Side-chain swaps in a minibinder against a 2'-5' RNA ligase

The target is the 2'-5' RNA ligase from Betaproteobacteria.

Target sequence: MRRALVRQRDAWSAAAGTRLMRPDTLHLTLHYIGHVPRGRLAEIRHGLKTPFSPFAFGLERTDLWRHGIAVLATDAVAPGLAALHAALGKRLADLGLPTDSADFHPHVTLARRAGRLVPAIPPLPLRWQVRDYVLVESRPGQESPYTVLERYPATALASDT

Starting binder: MTEEELVERFRRRRRAAIERAKAAGETAPERSEWIEEEMGREVPPNLYWLTIRAFYDGRYPDR

Predicted starting complex, target first:
């Protein structure tokens, strides 16, 4: 999976000034929370737990969004992805956290400051097996931009029954 | 200034940027990508931003 994402990303390297995302930072954001008071972290980490079954989803479309944001996206949100996003939206609402998640467009950012031409690469069906989601802390101006605060595994499948 | 006052200030500024982007017709993911970067330049180094993410194969970036 990561190797396929890197191939799609590298197609954007032809334009001068394009900033390719590092392979270890490639991700799909479910919800952006923003800043919260530090004293609420334990409550938030606990309150974001929601059961979900493992699922797979695909990303099949390369696109250039406003402000030079090169993405890999999908026109059809997989039911498991939509359900997880909606369930987490409810957890955020129960925690009293503001969210602008009403307009969910699942994507992976491949590059920033990209040129105006979308690379003509045959789409590769990318299938993500989602077995957990994570709460991430980002601290601006740091060399490593992400720290995983909590991992939430999916409910085990009852496939043996 | 307390951490709580700093957080509220940055929330207010982010909300204003979101409203300007909505008025300009930007979708939520389009504005989130640049607003997060722009607001990040203004955040004191000891503050943080939370997101919920999925990674391929359950691998997570680490230092």
């Amino acid at each position: 999976m990561r190797r396929a994402l890197v191939r799609q990303r590298d197609a954007w390297s032809a334009a001068a000034g394009t900033r390719l995302m590092r392979p270890d930072t490639l991700h799909l954001t479910l919800h952006y929370i923003g800043h919260v008071p530090r004293g609420r972290l334990a409550e938030i980490r606990h309150g974001l737990k929601t059961p979900f079954s493992p699922f797979a989803f695909g990303l099949e479309r390369t696109d250039l969004w406003r402000h030079g944001i090169a993405v890999l996206a999908t026109d059809a949100v997989a039911p498991g992805l939509a359900a997880l996003h909606a369930a987490l939206g409810k957890r955020l609402a129960d925690l009293g956290l503001p969210t602008d998640s009403a307009d969910f467009h699942p994507h992976v950012t491949l590059a920033r400051r990209a040129g105006r031409l979308v690379p003509a690469i045959p789409p590769l069906p990318l299938r993500w097996q989602v077995r957990d989601y994570v709460l991430v802390e980002s601290r601006p101006g740091q060399e490593s931009p992400y720290t995983v605060l909590e991992r939430y595994p999916a409910t085990a499948l009852a496939s043996d029954t | 200034m307390t951490e709580e006052e700093l957080v509220e200030r940055f929330r207010r500024r982010r909300r204003a940027a979101i409203e300007r982007a909505k008025a300009a017709g930007e979708t939520a993911p389009e504005r989130s990508e640049w607003i997060e970067e722009e607001m990040g330049r203004e955040v004191p180094p000891n503050l943080y931003w939370l997101t919920i993410r999925a990674f391929y194969d359950g691998r997570y970036p680490d230092r």

All structures and binding effects described here are computed rather than measured, and they may be mistaken.

1. The first mutant of the binder carries Gly40→Ala, Leu47→Arg and Ala54→Asp. Helical Gly40 has no lasting target contact, while in the binder's strand Leu47 rests on target His35 and Ala54 pairs its backbone with target Leu28. The swaps are predicted to be neutral, so the starting design remains the template. The binder shifts: Arg47 reaches target Tyr32 and Ser138, and Asp54 forms a salt bridge with target Arg151 but lies near the like-charged Asp132. Gains and losses may cancel.

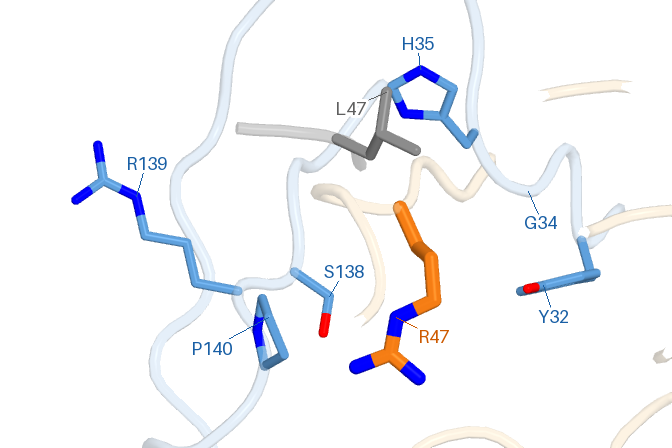
Leu47→Arg near target Tyr32, His35 and Ser138, with the old binder laid onto the new pose, the old side chain gray, the new one orange and target residues blue. Throughout, dashed lines are the polar contacts of just the one model drawn; the text goes by what most predictions agree on, which may be fewer bonds.

2. Arg14→Tyr replaces a first-helix residue that touches target Tyr32, and Ile52→Asp replaces a strand residue nestled among target Leu30, Ile33, Leu48, Leu88, Leu92 and Tyr133. This mutant is expected to be a weaker binder, and its placement on the target is uncertain. Burying a carboxylate in so hydrophobic a pocket is a plausible cost.

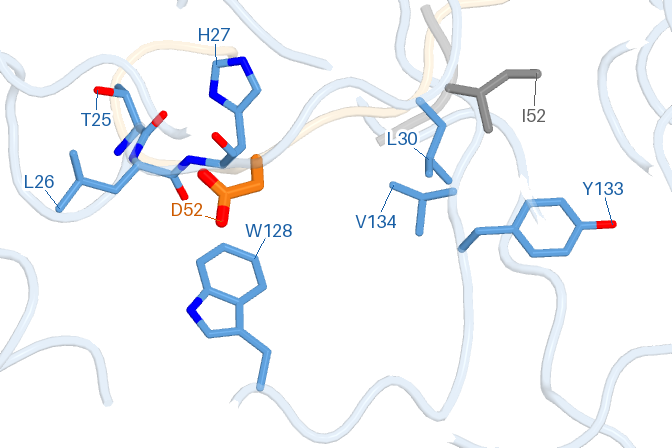
Ile52→Asp laid onto the template's pose, near target Leu30, Trp128 and Tyr133.

3. Ala28→Tyr and Trp34→Thr alter second-helix residues that only graze target Asp103 and His67, while Ile52→Gly removes the pocket side chain. Predicted affinity falls, with no reliable binding mode. Glycine would leave the pocket empty and loosen the strand, although the helix swaps may contribute.

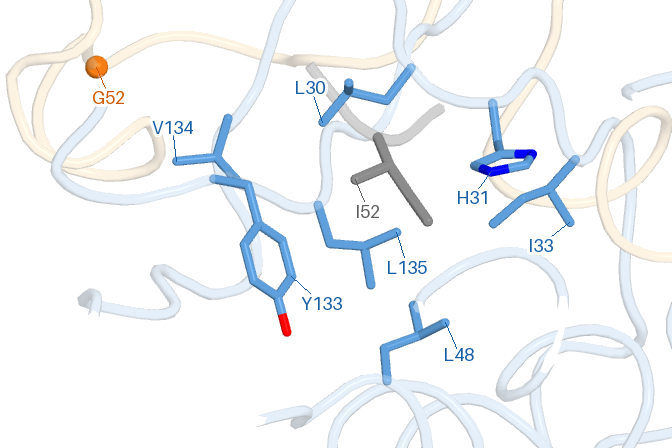
Ile52→Gly laid onto the template's pose, among target Leu30, Ile33 and Leu48.

4. Arg14→Trp, Glu33→Ile and Tyr48→Trp come together. Arg14 touches target Tyr32, helical Glu33 forms a salt bridge with target Arg112, and strand residue Tyr48 lies against target Val36, Arg38, Leu41 and Glu137. The mutant scores below the template. The model cannot place it with confidence, leaving open whether added bulk or lost charges matter more.

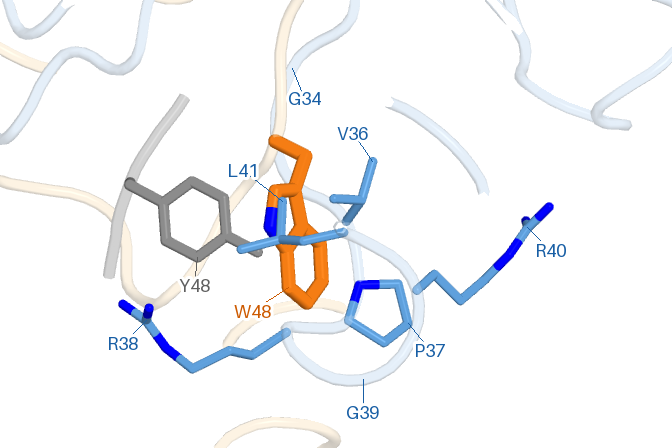
Tyr48→Trp laid onto the template's pose, beside target Val36, Arg38 and Leu41.

5. Leu50→Arg and Ile52→Thr change neighbors on one face of the strand, where Leu50 contacts target Ile33, Val36, Leu135 and Glu137 and Ile52 fills its pocket. The pair is predicted to be deleterious, and the complex is poorly defined. Both swaps bring polar groups to a largely nonpolar surface, probably sacrificing hydrophobic burial.

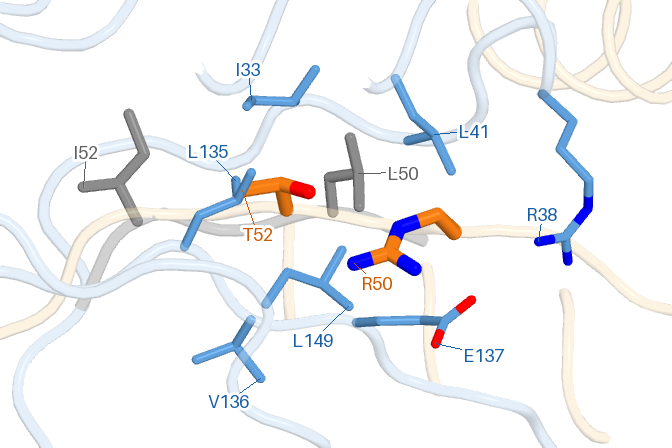
Leu50→Arg and Ile52→Thr laid onto the template's pose, near target Ile33, Leu41 and Leu135.

6. In the second helix, Arg31→Met removes a salt bridge partner of target Asp100, and Gly40→Leu adds bulk where there is no regular contact. Predicted affinity is about the same, and the template is retained. Met31 finds no steady partner, while Leu40 touches target Pro140. The bridge is either worth little or offset by the added packing.

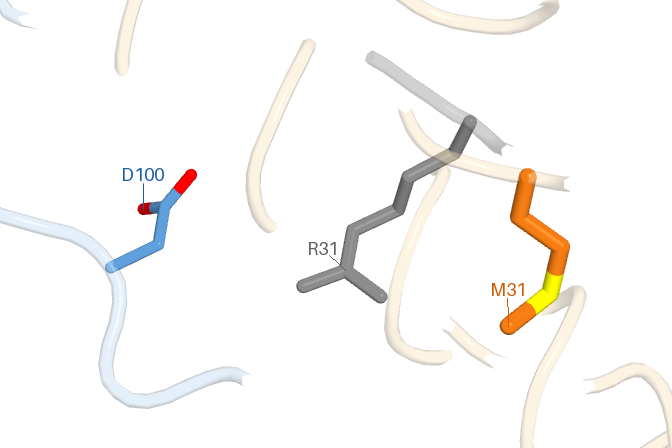
Arg31→Met beside target Asp100.

7. Glu26→Leu alters a loop residue resting on target Arg66, and Thr51→Ser trims a strand residue that touches target Tyr32 and pairs with the Val136 backbone. The mutant is expected to be a much stronger binder and becomes the template. Both new residues keep the old partners, so their own contacts do not explain the gain. It may come from a shift in pose, which lets the backbones of binder Glu42 and Pro45 hydrogen-bond to target His35 and Arg38.

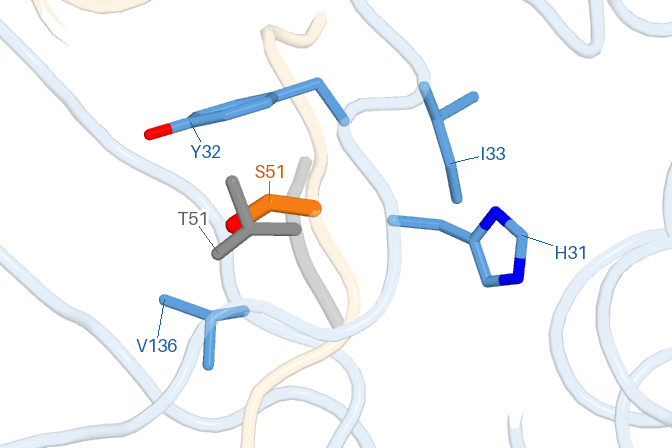
Thr51→Ser near target His31, Tyr32 and Val136.

8. Ser32→Leu changes a helical residue touching target Tyr32. It is joined by Leu50→Tyr, in the patch around target Ile33, Ile44 and Leu135, and by Ile52→Leu in the adjoining pocket. Predicted affinity falls sharply. Leu32 loses its contact, Tyr50 leaves target Ile44 and Leu135 and hydrogen-bonds to Glu137, and Leu52 exchanges target Leu30 for Leu135. The strand may seat less well, but no single swap can be blamed.

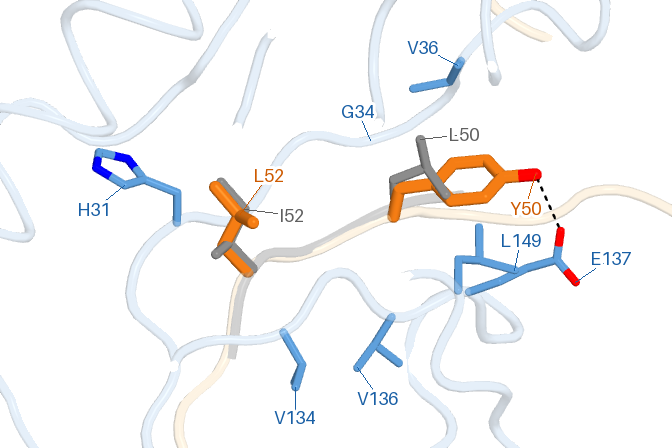
Ile52→Leu and Leu50→Tyr near target His31, Val36 and Glu137.

9. Glu3→Val and Val7→Thr affect the first helix where it meets target Pro37 and, for Val7, His35 and Val36. Tyr56→Trp enlarges a loop residue held among target Met1, Arg2, Leu5, Leu126 and Trp128. The result is a far poorer predicted binder. Val3 disengages, Thr7 keeps only target His35, and Trp56 merely brushes target Asp132. The indole may not fit the tyrosine's niche, and packing is lost at both ends of the binder.

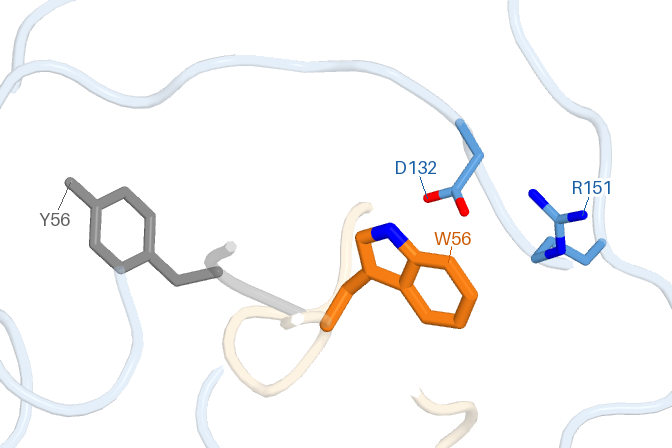
Tyr56→Trp near target Asp132 and Arg151, with the old binder laid onto the new pose.

10. Ala28→Ser, at a helical position just within reach of target His105, accompanies Leu50→Tyr in the hydrophobic patch. This mutant scores far below the template. Ser28 stays peripheral, while Tyr50 again trades target Ile44 and Leu135 for contacts that include a hydrogen bond to Glu137. The binder loop ahead of the strand also loses hydrogen bonds to target His35 and Arg38, suggesting that the ring is awkwardly accommodated in this setting.

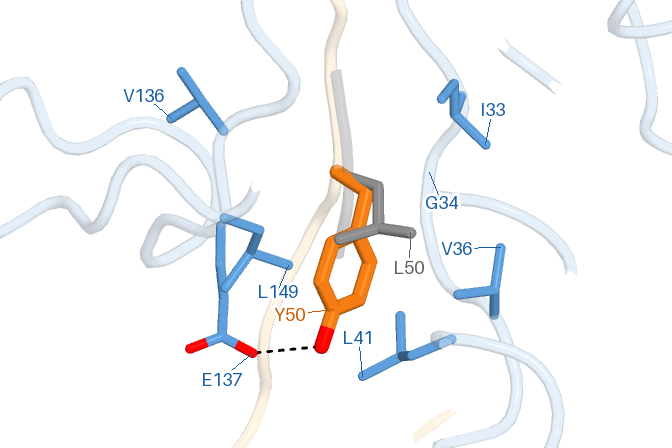
Leu50→Tyr among target Ile33, Leu41 and Glu137.

11. Glu33→Arg reverses a charge that pairs with target Arg112 and hydrogen-bonds to His107 and Thr109. Near the binder's C-terminus, Arg59→Val and Tyr60→His replace residues that skim target Arg2 and Asp132. The combination is predicted to be neutral and is not carried forward. Val59 and His60 make no lasting contact. Arg33 keeps the bond to target Thr109 but sits near Arg112, which now pairs with binder Glu37, perhaps compensating for the reversal.

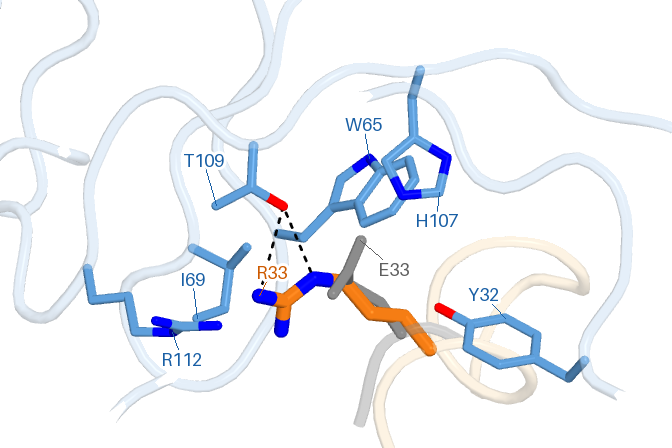
Glu33→Arg near target Trp65, Thr109 and Arg112.

12. Arg11→Phe changes a first-helix residue touching target Pro98, and Arg53→Tyr a strand residue that hydrogen-bonds to target His27, Thr29 and Tyr146. The mutant is expected to be a much weaker binder. Phe11 loses contact, and Tyr53 preserves backbone pairing and some packing but none of those side-chain bonds. A rigid ring may be a poor substitute for a long, flexible hydrogen-bond donor here.

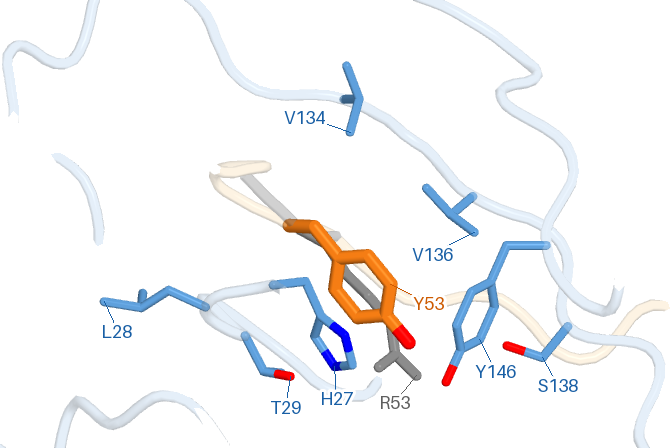
Arg53→Tyr near target His27, Thr29 and Tyr146.

13. Arg14→His shortens a residue that now forms a salt bridge with target Asp100, and Ile52→Met puts an unbranched chain in the pocket. Predicted affinity drops steeply. His14 scarcely reaches target Asp100, and Met52 keeps its backbone pairing but no longer packs against target Leu30, His31 or Leu92. The lost bridge and the looser fit could both contribute.

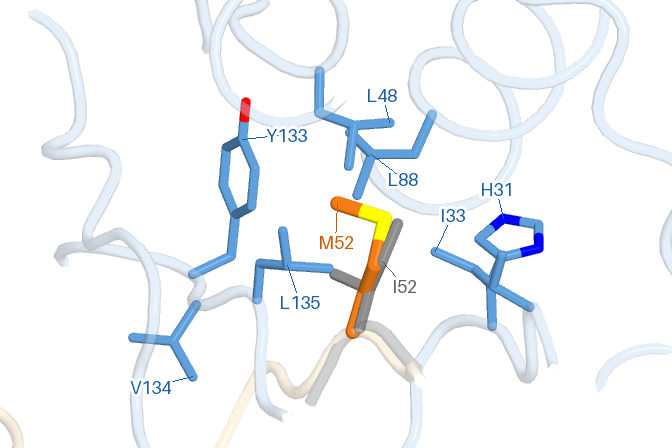
Ile52→Met among target Ile33, Leu48 and Leu88.

14. Val7→Ile, Leu47→Ala and Ile52→Val are all nonpolar exchanges. Val7 and Leu47 both rest on target His35 and Val36, and Ile52 occupies the pocket. Together the swaps are predicted to be strongly deleterious. Ile7 keeps its partners, but the strand slides: Ala47 pairs with target Ser138, and Val52 moves to target Leu28, Trp128 and Val130. The smaller side chains may fail to hold the strand in register.

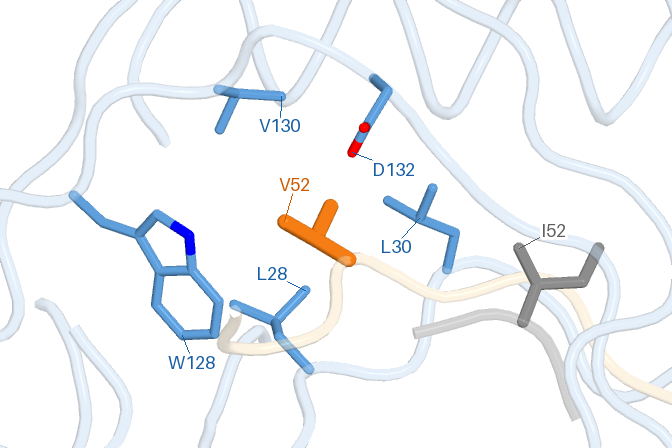
Ile52→Val near target Leu28, Trp128 and Val130, with the old binder laid onto the new pose.

15. Trp49→Asn, Leu50→Tyr and Ser51→His rewrite the middle of the strand. Trp49 lies on target Tyr32, Gly34, His35 and Ser138, Leu50 covers the hydrophobic patch, and Ser51 touches target Tyr32. Predicted affinity rises, and this mutant becomes the template. Asn49 hydrogen-bonds to target Tyr32 and Ser138, and His51 to Ser138. Unlike in mutants 8 and 10, Tyr50 retains target Ile44 and Leu135, and it bonds to the Pro37 backbone. Its new neighbors may let the ring settle differently, so the gain belongs to the set.

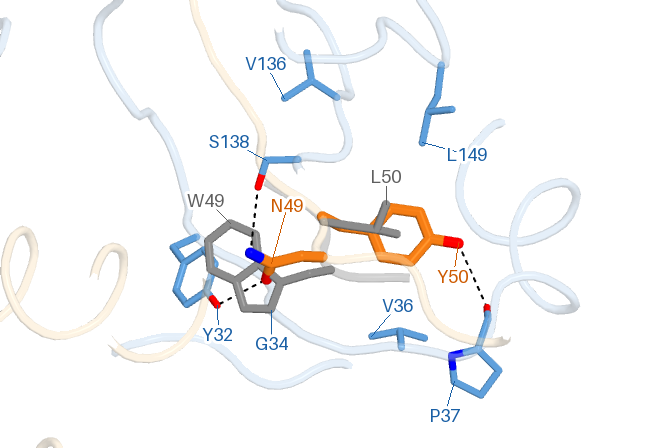
Leu50→Tyr and Trp49→Asn near target Tyr32, Pro37 and Ser138.

16. Glu3→Lys and Glu30→Met replace helical glutamates, the former touching target Pro37 and the latter Trp65 and Arg66. Arg53→Gln shortens the residue bonded to target His27. The mutant is a much poorer predicted binder. Lys3 loses contact, Met30 keeps only target Trp65, and Gln53 packs as before without the His27 bond. Lost polar contacts are a likely cause, as may be the removal of acidic groups near target arginines.

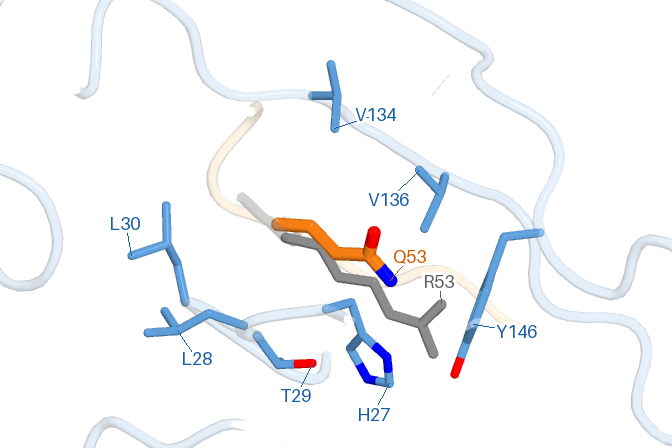
Arg53→Gln near target His27, Val134 and Val136.

17. Arg14→Lys replaces a residue that bridges to target Asp100 and bonds to the backbone of Tyr32 and Ile33. Leu47→Lys alters one lying on target His35, Val36 and Pro37, and Ile52→Gln the pocket residue. The mutant scores far below the template, and no trustworthy pose emerges. Lysine lacks arginine's forked donor group, and the other swaps make nonpolar contacts polar, so any of them could be responsible.

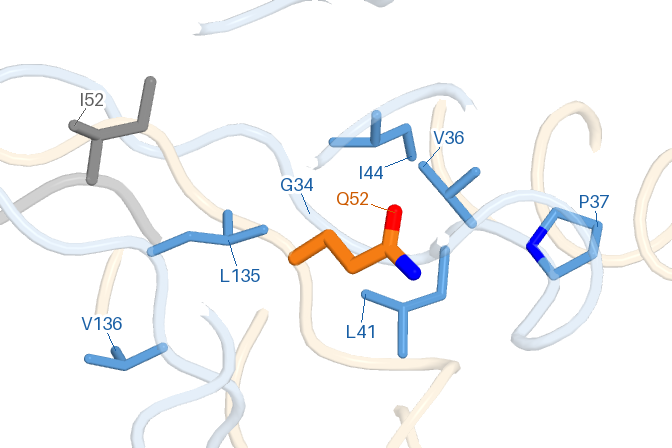
Ile52→Gln laid onto the template's pose, near target Val36, Ile44 and Leu135.

18. Phe10→Tyr and Arg11→Val lie in the first helix, and Glu42→Asp in the loop before the strand. Phe10 rests on target His35, the Glu42 backbone bonds to that same residue, and Arg11 grazes target Gly96 and Pro98. Predicted affinity falls by a wide margin. Tyr10 gains a bond to the target His35 backbone, but Val11 makes no contact, Asp42 loses its bond, and binder Met39 leaves His35. Disturbed packing around this histidine may outweigh the new bond.

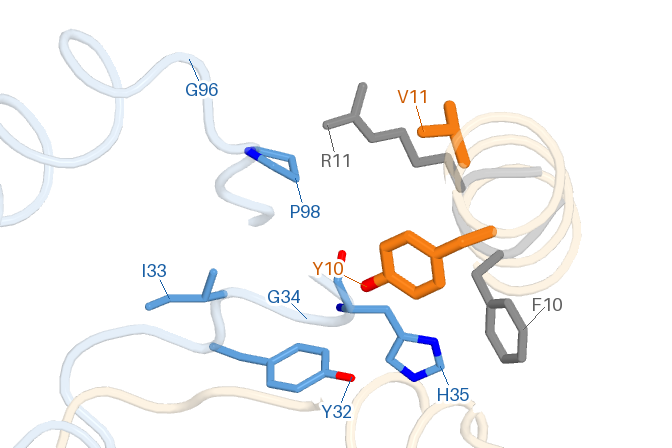
Phe10→Tyr and Arg11→Val near target Gly34, His35 and Pro98.

The best design overall is mutant 15, which differs from the start by Glu26→Leu, Trp49→Asn, Leu50→Tyr and Thr51→His. It is expected to be a much stronger binder than the starting design, and its interface is modelled with confidence.

Final binder: MTEEELVERFRRRRRAAIERAKAAGLTAPERSEWIEEEMGREVPPNLYNYHIRAFYDGRYPDR

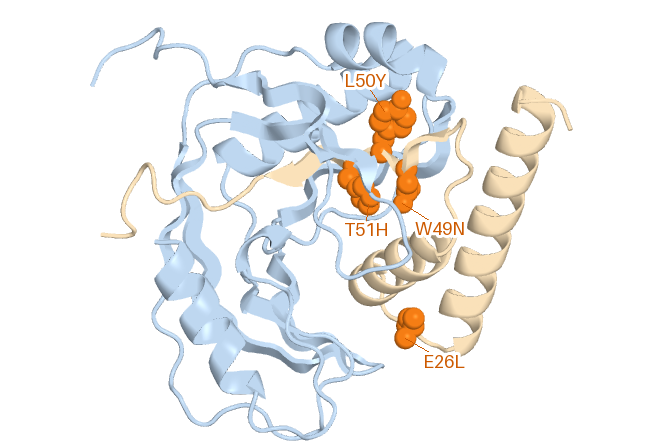
The whole final complex, with the target pale blue, the binder pale orange and the side chains that differ from the start as orange spheres.

The predictions favor a binder strand, residues 47 to 54, whose backbone pairs with target Leu28 to Val36 on one side and Val134 to Ser138 on the other. Isoleucine suits position 52, in the pocket formed by target Leu30, Ile33, Leu48, Leu88 and Leu92. Every mutant that replaces it scores lower, even with another nonpolar residue, although each also carries other swaps. Position 50 calls for a side chain that covers target Ile44 and Leu135, either leucine or, alongside Asn49 and His51, tyrosine. Those polar neighbors suit target Tyr32 and Ser138, while Arg53 supplies a bond to target His27.

Around the strand, the predictions favor keeping binder Tyr56 against target Leu5 and Trp128, Arg14 near target Asp100, Glu30 beside target Arg66, and the packing of Val7, Phe10 and Leu47 along target His35 to Pro37. Binder positions 31, 33, 40, 59 and 60 appear more tolerant. The changes to avoid are polar or undersized residues in the pocket, a ring or a shorter side chain at position 53, and swaps that loosen the binder's hold around target His35.